# An antibody Fv against a Fictibacillus HPr domain

The starting design is an antibody Fv that sits across the β-sheet of an HPr domain-containing protein from Fictibacillus. Its heavy chain (HC) and light chain (LC) are each numbered sequentially.

Target: MKNISSRSYSANGKITAAKAMSILKTAHKYKNKVFISREGMTLPAQQLASLVSFFLTLKEGESFLVIAEGRDADAFLDHLHHQFQ

Starting design: VH: QVQLQESGPGLVKPSETLSLTCTVSGGSISSSNYSWGWIRQPPGKGLEWIGSISYSGTTNYNPSLKSRVTISVDTSKNQFSLKMNSMTAADTAVYYCARIFVFVSKSSKLPFLRFVIYWGQGTLVTVSS VL: QSALTQPPSVSGAPGQRVAISCTGSSAYSLKNGHVHWYQQLPRTAPKLLIYGSQIRASGVPDRFSGSQSGTSASLVITGLQPEDEADYFCQSYDPSLNALVFGTGTKVTVL

The two are predicted to dock like this:
Amino acid sequence: MKNISSRSYSANGKITAAKAMSILKTAHKYKNKVFISREGMTLPAQQLASLVSFFLTLKEGESFLVIAEGRDADAFLDHLHHQFQ
Amino acid sequence: QVQLQESGPGLVKPSETLSLTCTVSGGSISSSNYSWGWIRQPPGKGLEWIGSISYSGTTNYNPSLKSRVTISVDTSKNQFSLKMNSMTAADTAVYYCARIFVFVSKSSKLPFLRFVIYWGQGTLVTVSS
Amino acid sequence: QSALTQPPSVSGAPGQRVAISCTGSSAYSLKNGHVHWYQQLPRTAPKLLIYGSQIRASGVPDRFSGSQSGTSASLVITGLQPEDEADYFCQSYDPSLNALVFGTGTKVTVL
């Protein structure tokens, strides 16, 4: 019963530690395995420090890929979409 | 919970056209950014991608098979299909339908990802007179 | 067109480590396309094992791991179990051919 889905997002302004924490909480709420990928680097969205470090390397307007695996992967990505609008 | 089921004849005569249908259950064929494809495996041999189609009807075909392959989608029946013309004994294989994850980006810094999430059970197609 | 090359077979005793290489000949087949891995148990359809070079699909035991460097990728099975006896295929996407490209396959035998 596993669904894998993805969506690309753009960095529109600085992505703060508070937003990274929100991403982690949303990922845990949906009980999905979540990965973030850019430039050959892929890391699990499991620890705040790792997410913050990833986002600190993004330039304005740069894209990154979020991959979610789980029953509610699409719902998670839809929710996350609103957070980056 | 997505399930894929192949249906079609198990025996095809040489020079005839193979026609297979894949029925999708537990999810909509028209939902999200997936493509739907066909992969075959000759007995005791490896896997060969035949082609795929997006929910919007865009097709991609294996260049070595492109001249004789047509893949189509019927969203009202939640099905997609394969037609392969001019079958020969070399086309004897198990044919799998597949749900394919697709990510393609204009950015050279993002990966090109296509991989099979779900495989059908497979159906053996034998080409014999 | 271009295939991903794998050893035809590897073997190991229960509890041991085996590694399966996957080598590309195309500039795009491994570099930007990442490598995915499938397990095919006898008389069954393949099933997704690893995607994005290193991400285990849900339900796949931790003893399976994947990695990629340059035009080469590897699947490693540690703590080998009898149920791991299967065929293993790598796969990438070649954007120049607009095609999925499968590896030649590796039979894993558990001694």

All structures and effects described here are computed, and none has been measured.

HC Y34, in CDR-H1, hydrogen-bonds to the target's N-terminal strand. CDR-H3 lies along that strand and reaches across to target L65 and E39, while CDR-L2 meets target K33, F35, T42 and E69. Each round alters the best design so far, called the reference, and is compared with it.

## CDR-H3 and CDR-L2

Round 1. What does HC F103M+L110Y do?

Prediction: The pair is predicted to diminish binding and is dropped. In the reference, these CDR-H3 residues pack on the target's sheet, F103 against S8 and L65, and L110 against S63 and F64. The variant cannot be placed reliably, so contacts cannot explain the result.

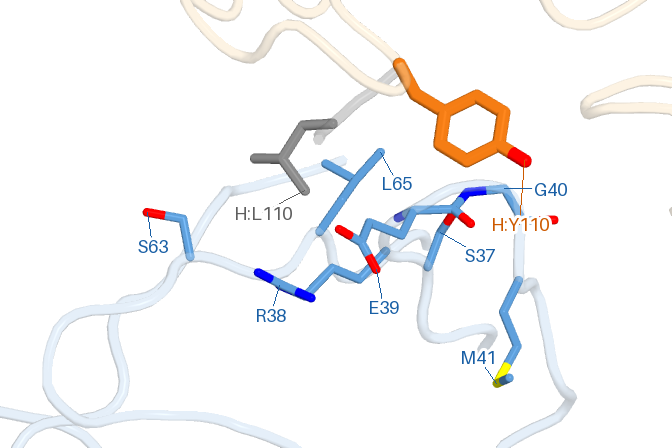
HC L110Y, overlaid on the reference pose near target S37–M41, S63 and L65, with the old side chain gray, the new one orange and target residues blue. Each close-up shows one of several predicted models, with close polar atoms joined by dashes; the text goes by what most predictions agree on, which may be fewer bonds.

Round 2. How does HC F101V + LC A57R fare?

Prediction: It is a better predicted binder and becomes the reference. In CDR-H3, the smaller valine keeps target I4 but gives up S5 and S6. In CDR-L2, alanine only grazed the target, whereas the long arginine packs on target M1. HC N33 also gains a hydrogen bond to target D74. Either change could be responsible.

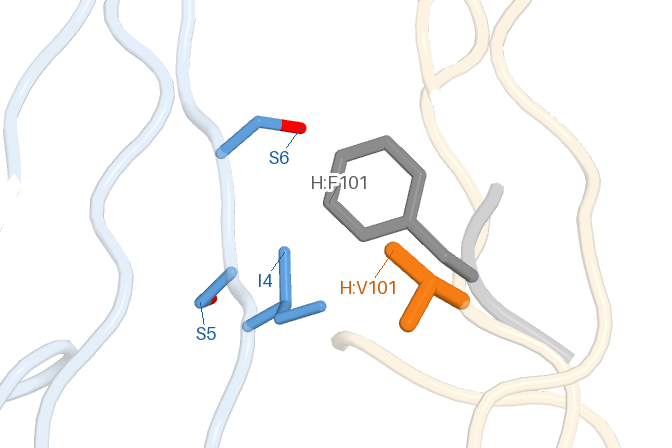
HC F101V beside target I4, S5 and S6.

## The target's N-terminal strand

Round 3. What follows from HC Y34W?

Prediction: The change is predicted to be deleterious and is not kept. Tyrosine hydrogen-bonded to the target's I4 backbone, while tryptophan only packs on target N3. HC N33 loses its bonds to target S5 and D74, and HC R99 its bond to target N3. A bulkier ring without a hydroxyl probably disrupts this polar network.

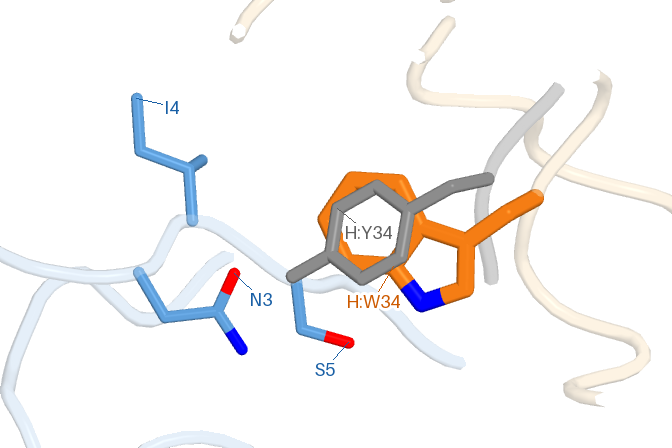
HC Y34W with target N3, I4 and S5.

Round 4. What about HC I117W, at the base of CDR-H3?

Prediction: It is predicted to destabilize the complex severely, and the reference stands. Isoleucine packed on target N3 and I4. Tryptophan keeps I4, reaches target E69 and bonds to the target's K2 backbone, but HC F103 and K109 lose contacts farther along the loop. Its bulk may displace CDR-H3.

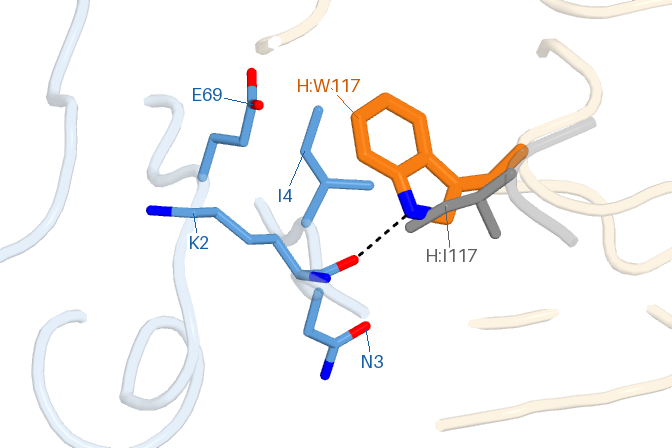
HC I117W among target K2, N3, I4 and E69.

Round 5. How does HC Y34W+R99K compare?

Prediction: This is a poorer predicted binder and is set aside. Tryptophan again trades a backbone hydrogen bond for packing on target N3. In CDR-H3, lysine loses the bond arginine made to N3. Since Y34W is unfavorable alone, lysine's share is unclear.

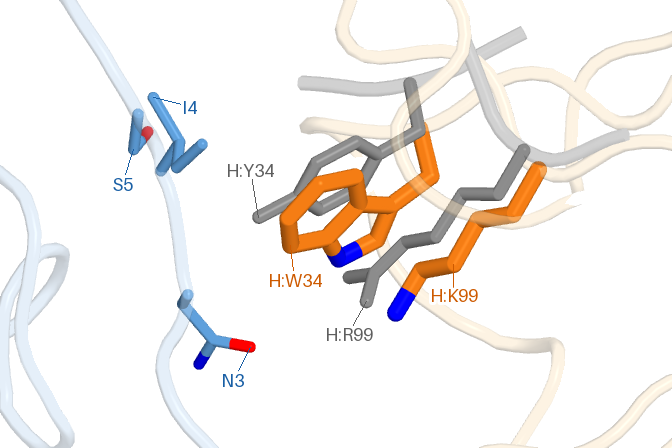
HC Y34W+R99K near target N3, I4 and S5.

## Along CDR-H3

Round 6. What is the effect of HC K109R+I117S?

Prediction: Together they are predicted to diminish binding, so neither is retained. Arginine still packs on target E39 but lacks the backbone hydrogen bond K109 made there. Serine abandons target N3 and I4 and merely brushes M1, perhaps because it is too small to fill isoleucine's place.

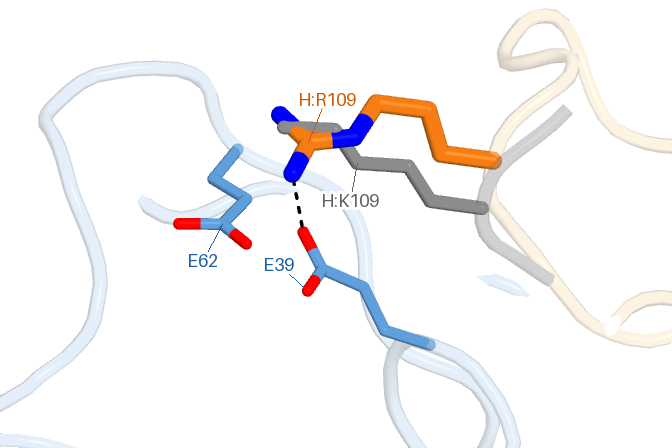
HC K109R with target E39 and E62.

Round 7. What does HC F103S do?

Prediction: It is predicted to boost binding and joins the reference. Phenylalanine lay on target R7, S8 and L65, whereas serine rests on S6. HC V101 now packs on target S5, and HC Y34 bonds to target N3. A small polar residue may let the loop settle against this serine-rich strand, outweighing lost packing on L65.

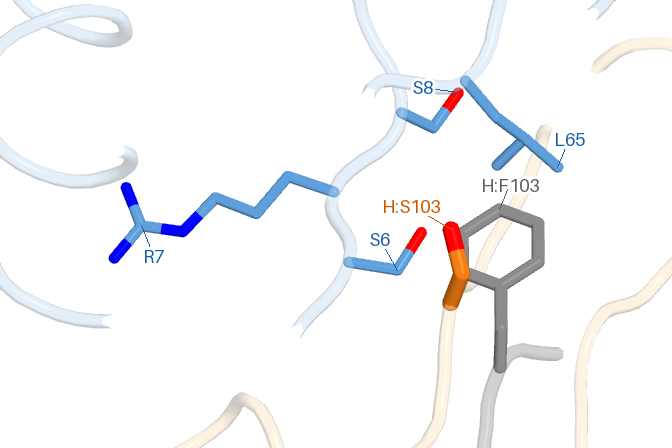
HC F103S near target S6, R7, S8 and L65.

Round 8. How does HC I117Q fare?

Prediction: The change is predicted to be neutral, so isoleucine stays. Glutamine preserves packing on target N3 and I4 and adds bonds to the target backbone at K2 and I4. However, HC N33 and Y34 lose bonds to the same strand, which may cancel the gain. Medium size seems to matter more here than polarity.

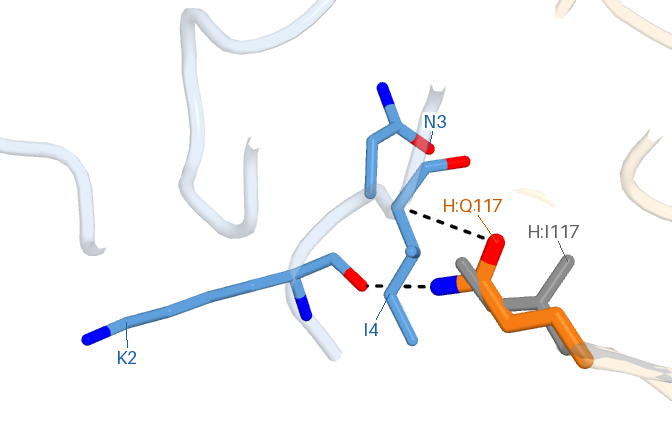
HC I117Q beside target K2, N3 and I4.

## The light chain and the sheet

Round 9. What follows from HC V104P + LC H34Y?

Prediction: The combination is predicted to stabilize the complex and is carried forward. In CDR-L1, histidine hardly reached the sheet, but the longer tyrosine bonds to target S37 and packs on L65. In CDR-H3, proline loses valine's backbone bond to target S8, while neighboring HC S103 gains a bond to the target's R7 backbone. Proline may stiffen the loop, though the changes cannot be credited separately.

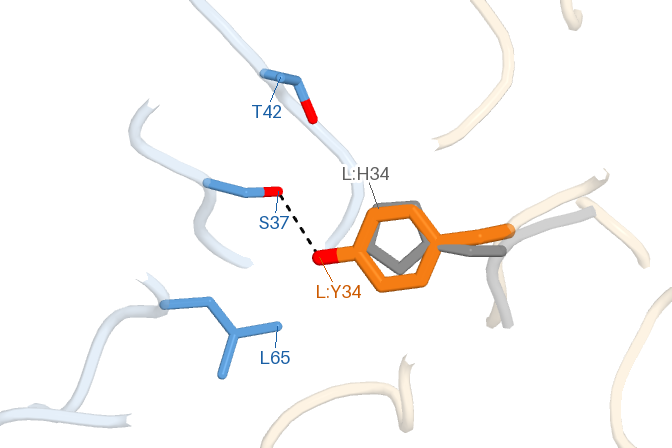
LC H34Y with target S37, T42 and L65.

Round 10. What about LC Q54Y, in CDR-L2?

Prediction: Predicted binding is essentially unchanged, and glutamine remains. Its hydrogen bond to the target's T42 backbone disappears, and tyrosine finds no lasting contact. That bond apparently contributes little.

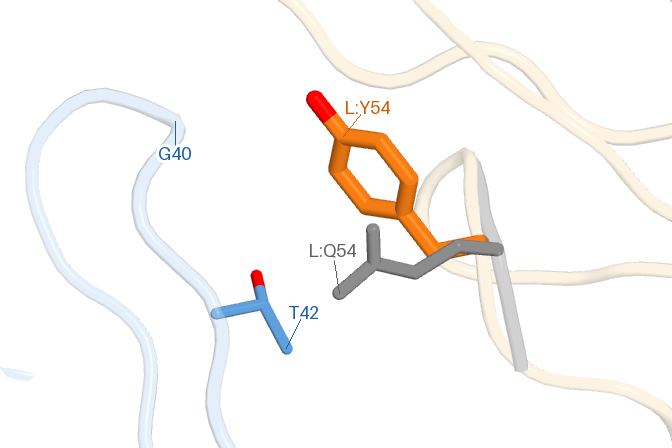
LC Q54Y near target G40 and T42.

## Around target N3 to S8

Round 11. How does HC S103H compare?

Prediction: Histidine gives a poorer predicted binder and is discarded. Serine hydrogen-bonded to target S6 and the R7 backbone. Histidine instead packs on target R7 and L65, much as phenylalanine did, suggesting that short hydrogen bonds suit this spot more than ring packing.

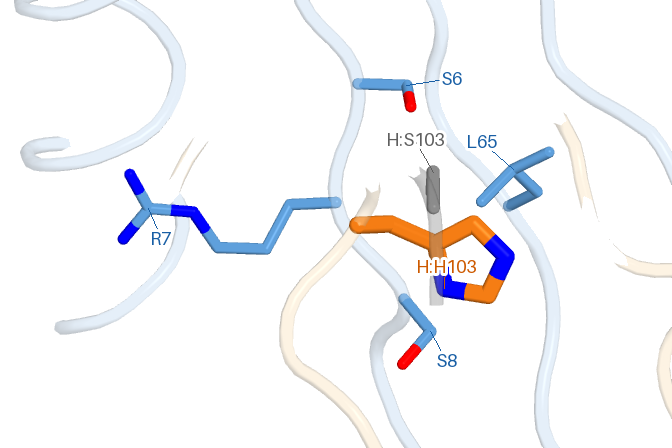
HC S103H with target S6, R7, S8 and L65.

Round 12. What does HC S103N + LC R56F do?

Prediction: The pair is predicted to be deleterious, and the reference holds. Asparagine packs on target S6, R7 and L65 without serine's hydrogen bonds. LC position 56 still bonds to target K33 through its own backbone. The loss at HC 103 is a plausible cause, but it is not isolated.

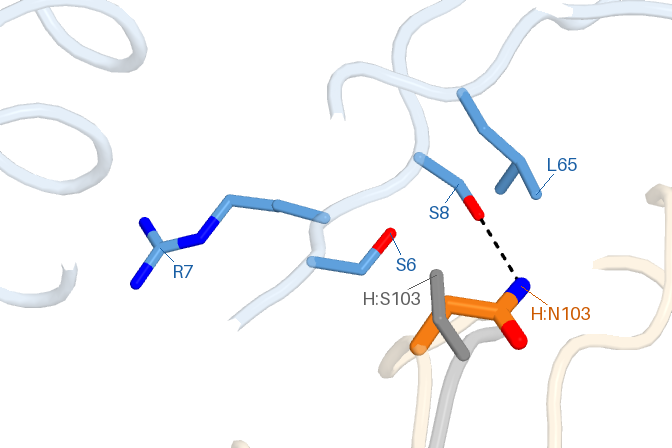
HC S103N beside target S6, R7, S8 and L65.

Round 13. What is the effect of HC Y34G+P111V?

Prediction: These changes are predicted to destabilize the complex and are dropped. By now tyrosine bonds to target N3, S5 and D74; glycine, lacking a side chain, loses them all. In CDR-H3, proline only skimmed target G40 and L65, and valine makes no stable contact. Losing tyrosine is the likelier cause, although loop shape could also matter.

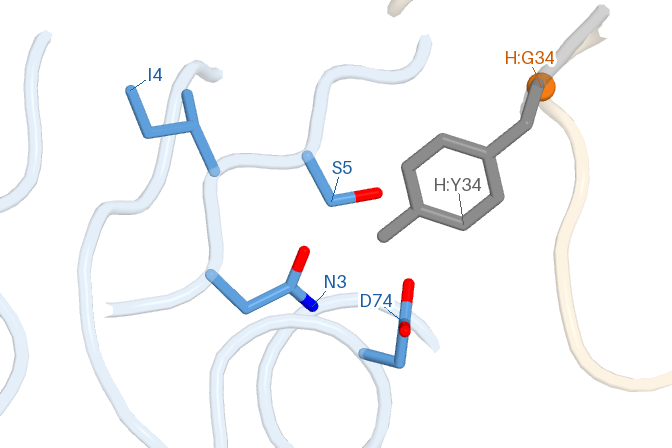
HC Y34G near target N3, I4, S5 and D74.

Round 14. How does HC V101T+Y118H fare?

Prediction: The variant is predicted to diminish binding and is not adopted. Threonine, similar in shape to valine but polar, leaves target S5 and scarcely meets I4. At the end of CDR-H3, histidine packs on target M1, which tyrosine only brushed. HC N33, Y34 and S103 lose bonds to the strand, possibly reflecting a poorer fit.

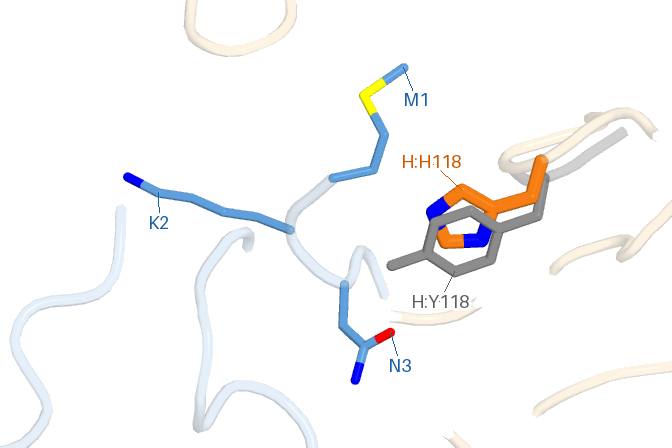
HC Y118H with target M1, K2 and N3.

Round 15. What follows from HC V101Q + LC Y34H?

Prediction: This is a much poorer predicted binder, so the reference stays. Glutamine packs on target S5 as valine did, but HC N33 and Y34 lose their bonds to S5. LC histidine forfeits tyrosine's hold on target S37 and L65. Weakening both sites may explain the size of the drop.

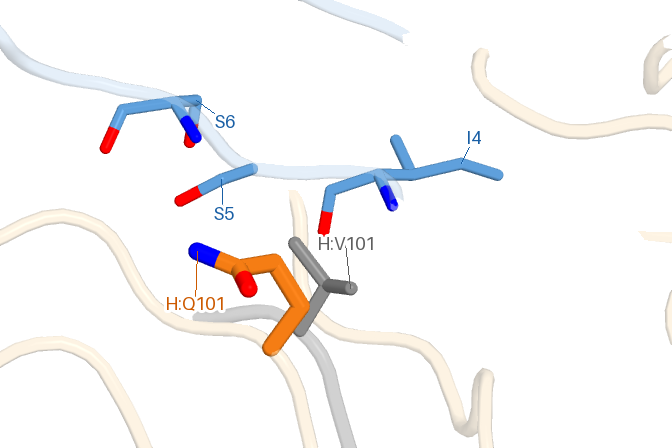
HC V101Q beside target I4, S5 and S6.

## What this target wants

The best design comes from round 9 and carries HC F101V+F103S+V104P and LC H34Y+A57R. It is a far better predicted binder than the start, with a confidently modelled interface.

Final design: VH: QVQLQESGPGLVKPSETLSLTCTVSGGSISSSNYSWGWIRQPPGKGLEWIGSISYSGTTNYNPSLKSRVTISVDTSKNQFSLKMNSMTAADTAVYYCARIVVSPSKSSKLPFLRFVIYWGQGTLVTVSS VL: QSALTQPPSVSGAPGQRVAISCTGSSAYSLKNGYVHWYQQLPRTAPKLLIYGSQIRRSGVPDRFSGSQSGTSASLVITGLQPEDEADYFCQSYDPSLNALVFGTGTKVTVL

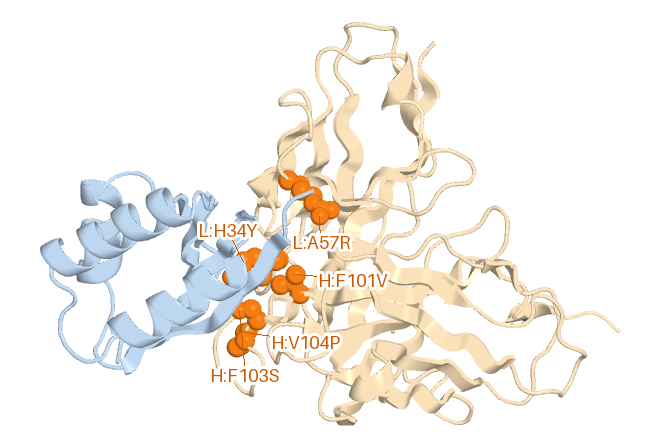
The final complex, with the target pale blue, the binder pale orange and side chains that differ from the start as orange spheres.

The predictions favor a hydrogen-bonding network along the target's N-terminal strand and D74, supplied by HC N33, Y34, R99 and S103. The clearest preferences are tyrosine at HC 34, small polar serine at HC 103, and a medium-sized side chain, isoleucine or glutamine, at HC 117 against target N3 and I4.

Changes seen only in pairs also point to compact, nonpolar valine at HC 101, proline at HC 104, tyrosine at LC 34 for target S37 and L65, and arginine at LC 57 for the target's N-terminus. HC L110, L113 and F115 and LC Y51 and I55 provide hydrophobic packing on the sheet, while LC Y51 and S58 bond to target E69, though none of these is varied alone. LC 54 tolerates tyrosine.

The predictions argue against rings at HC 103, tryptophan at HC 34 or 117, and trading away the strand's hydrogen bonds for extra packing.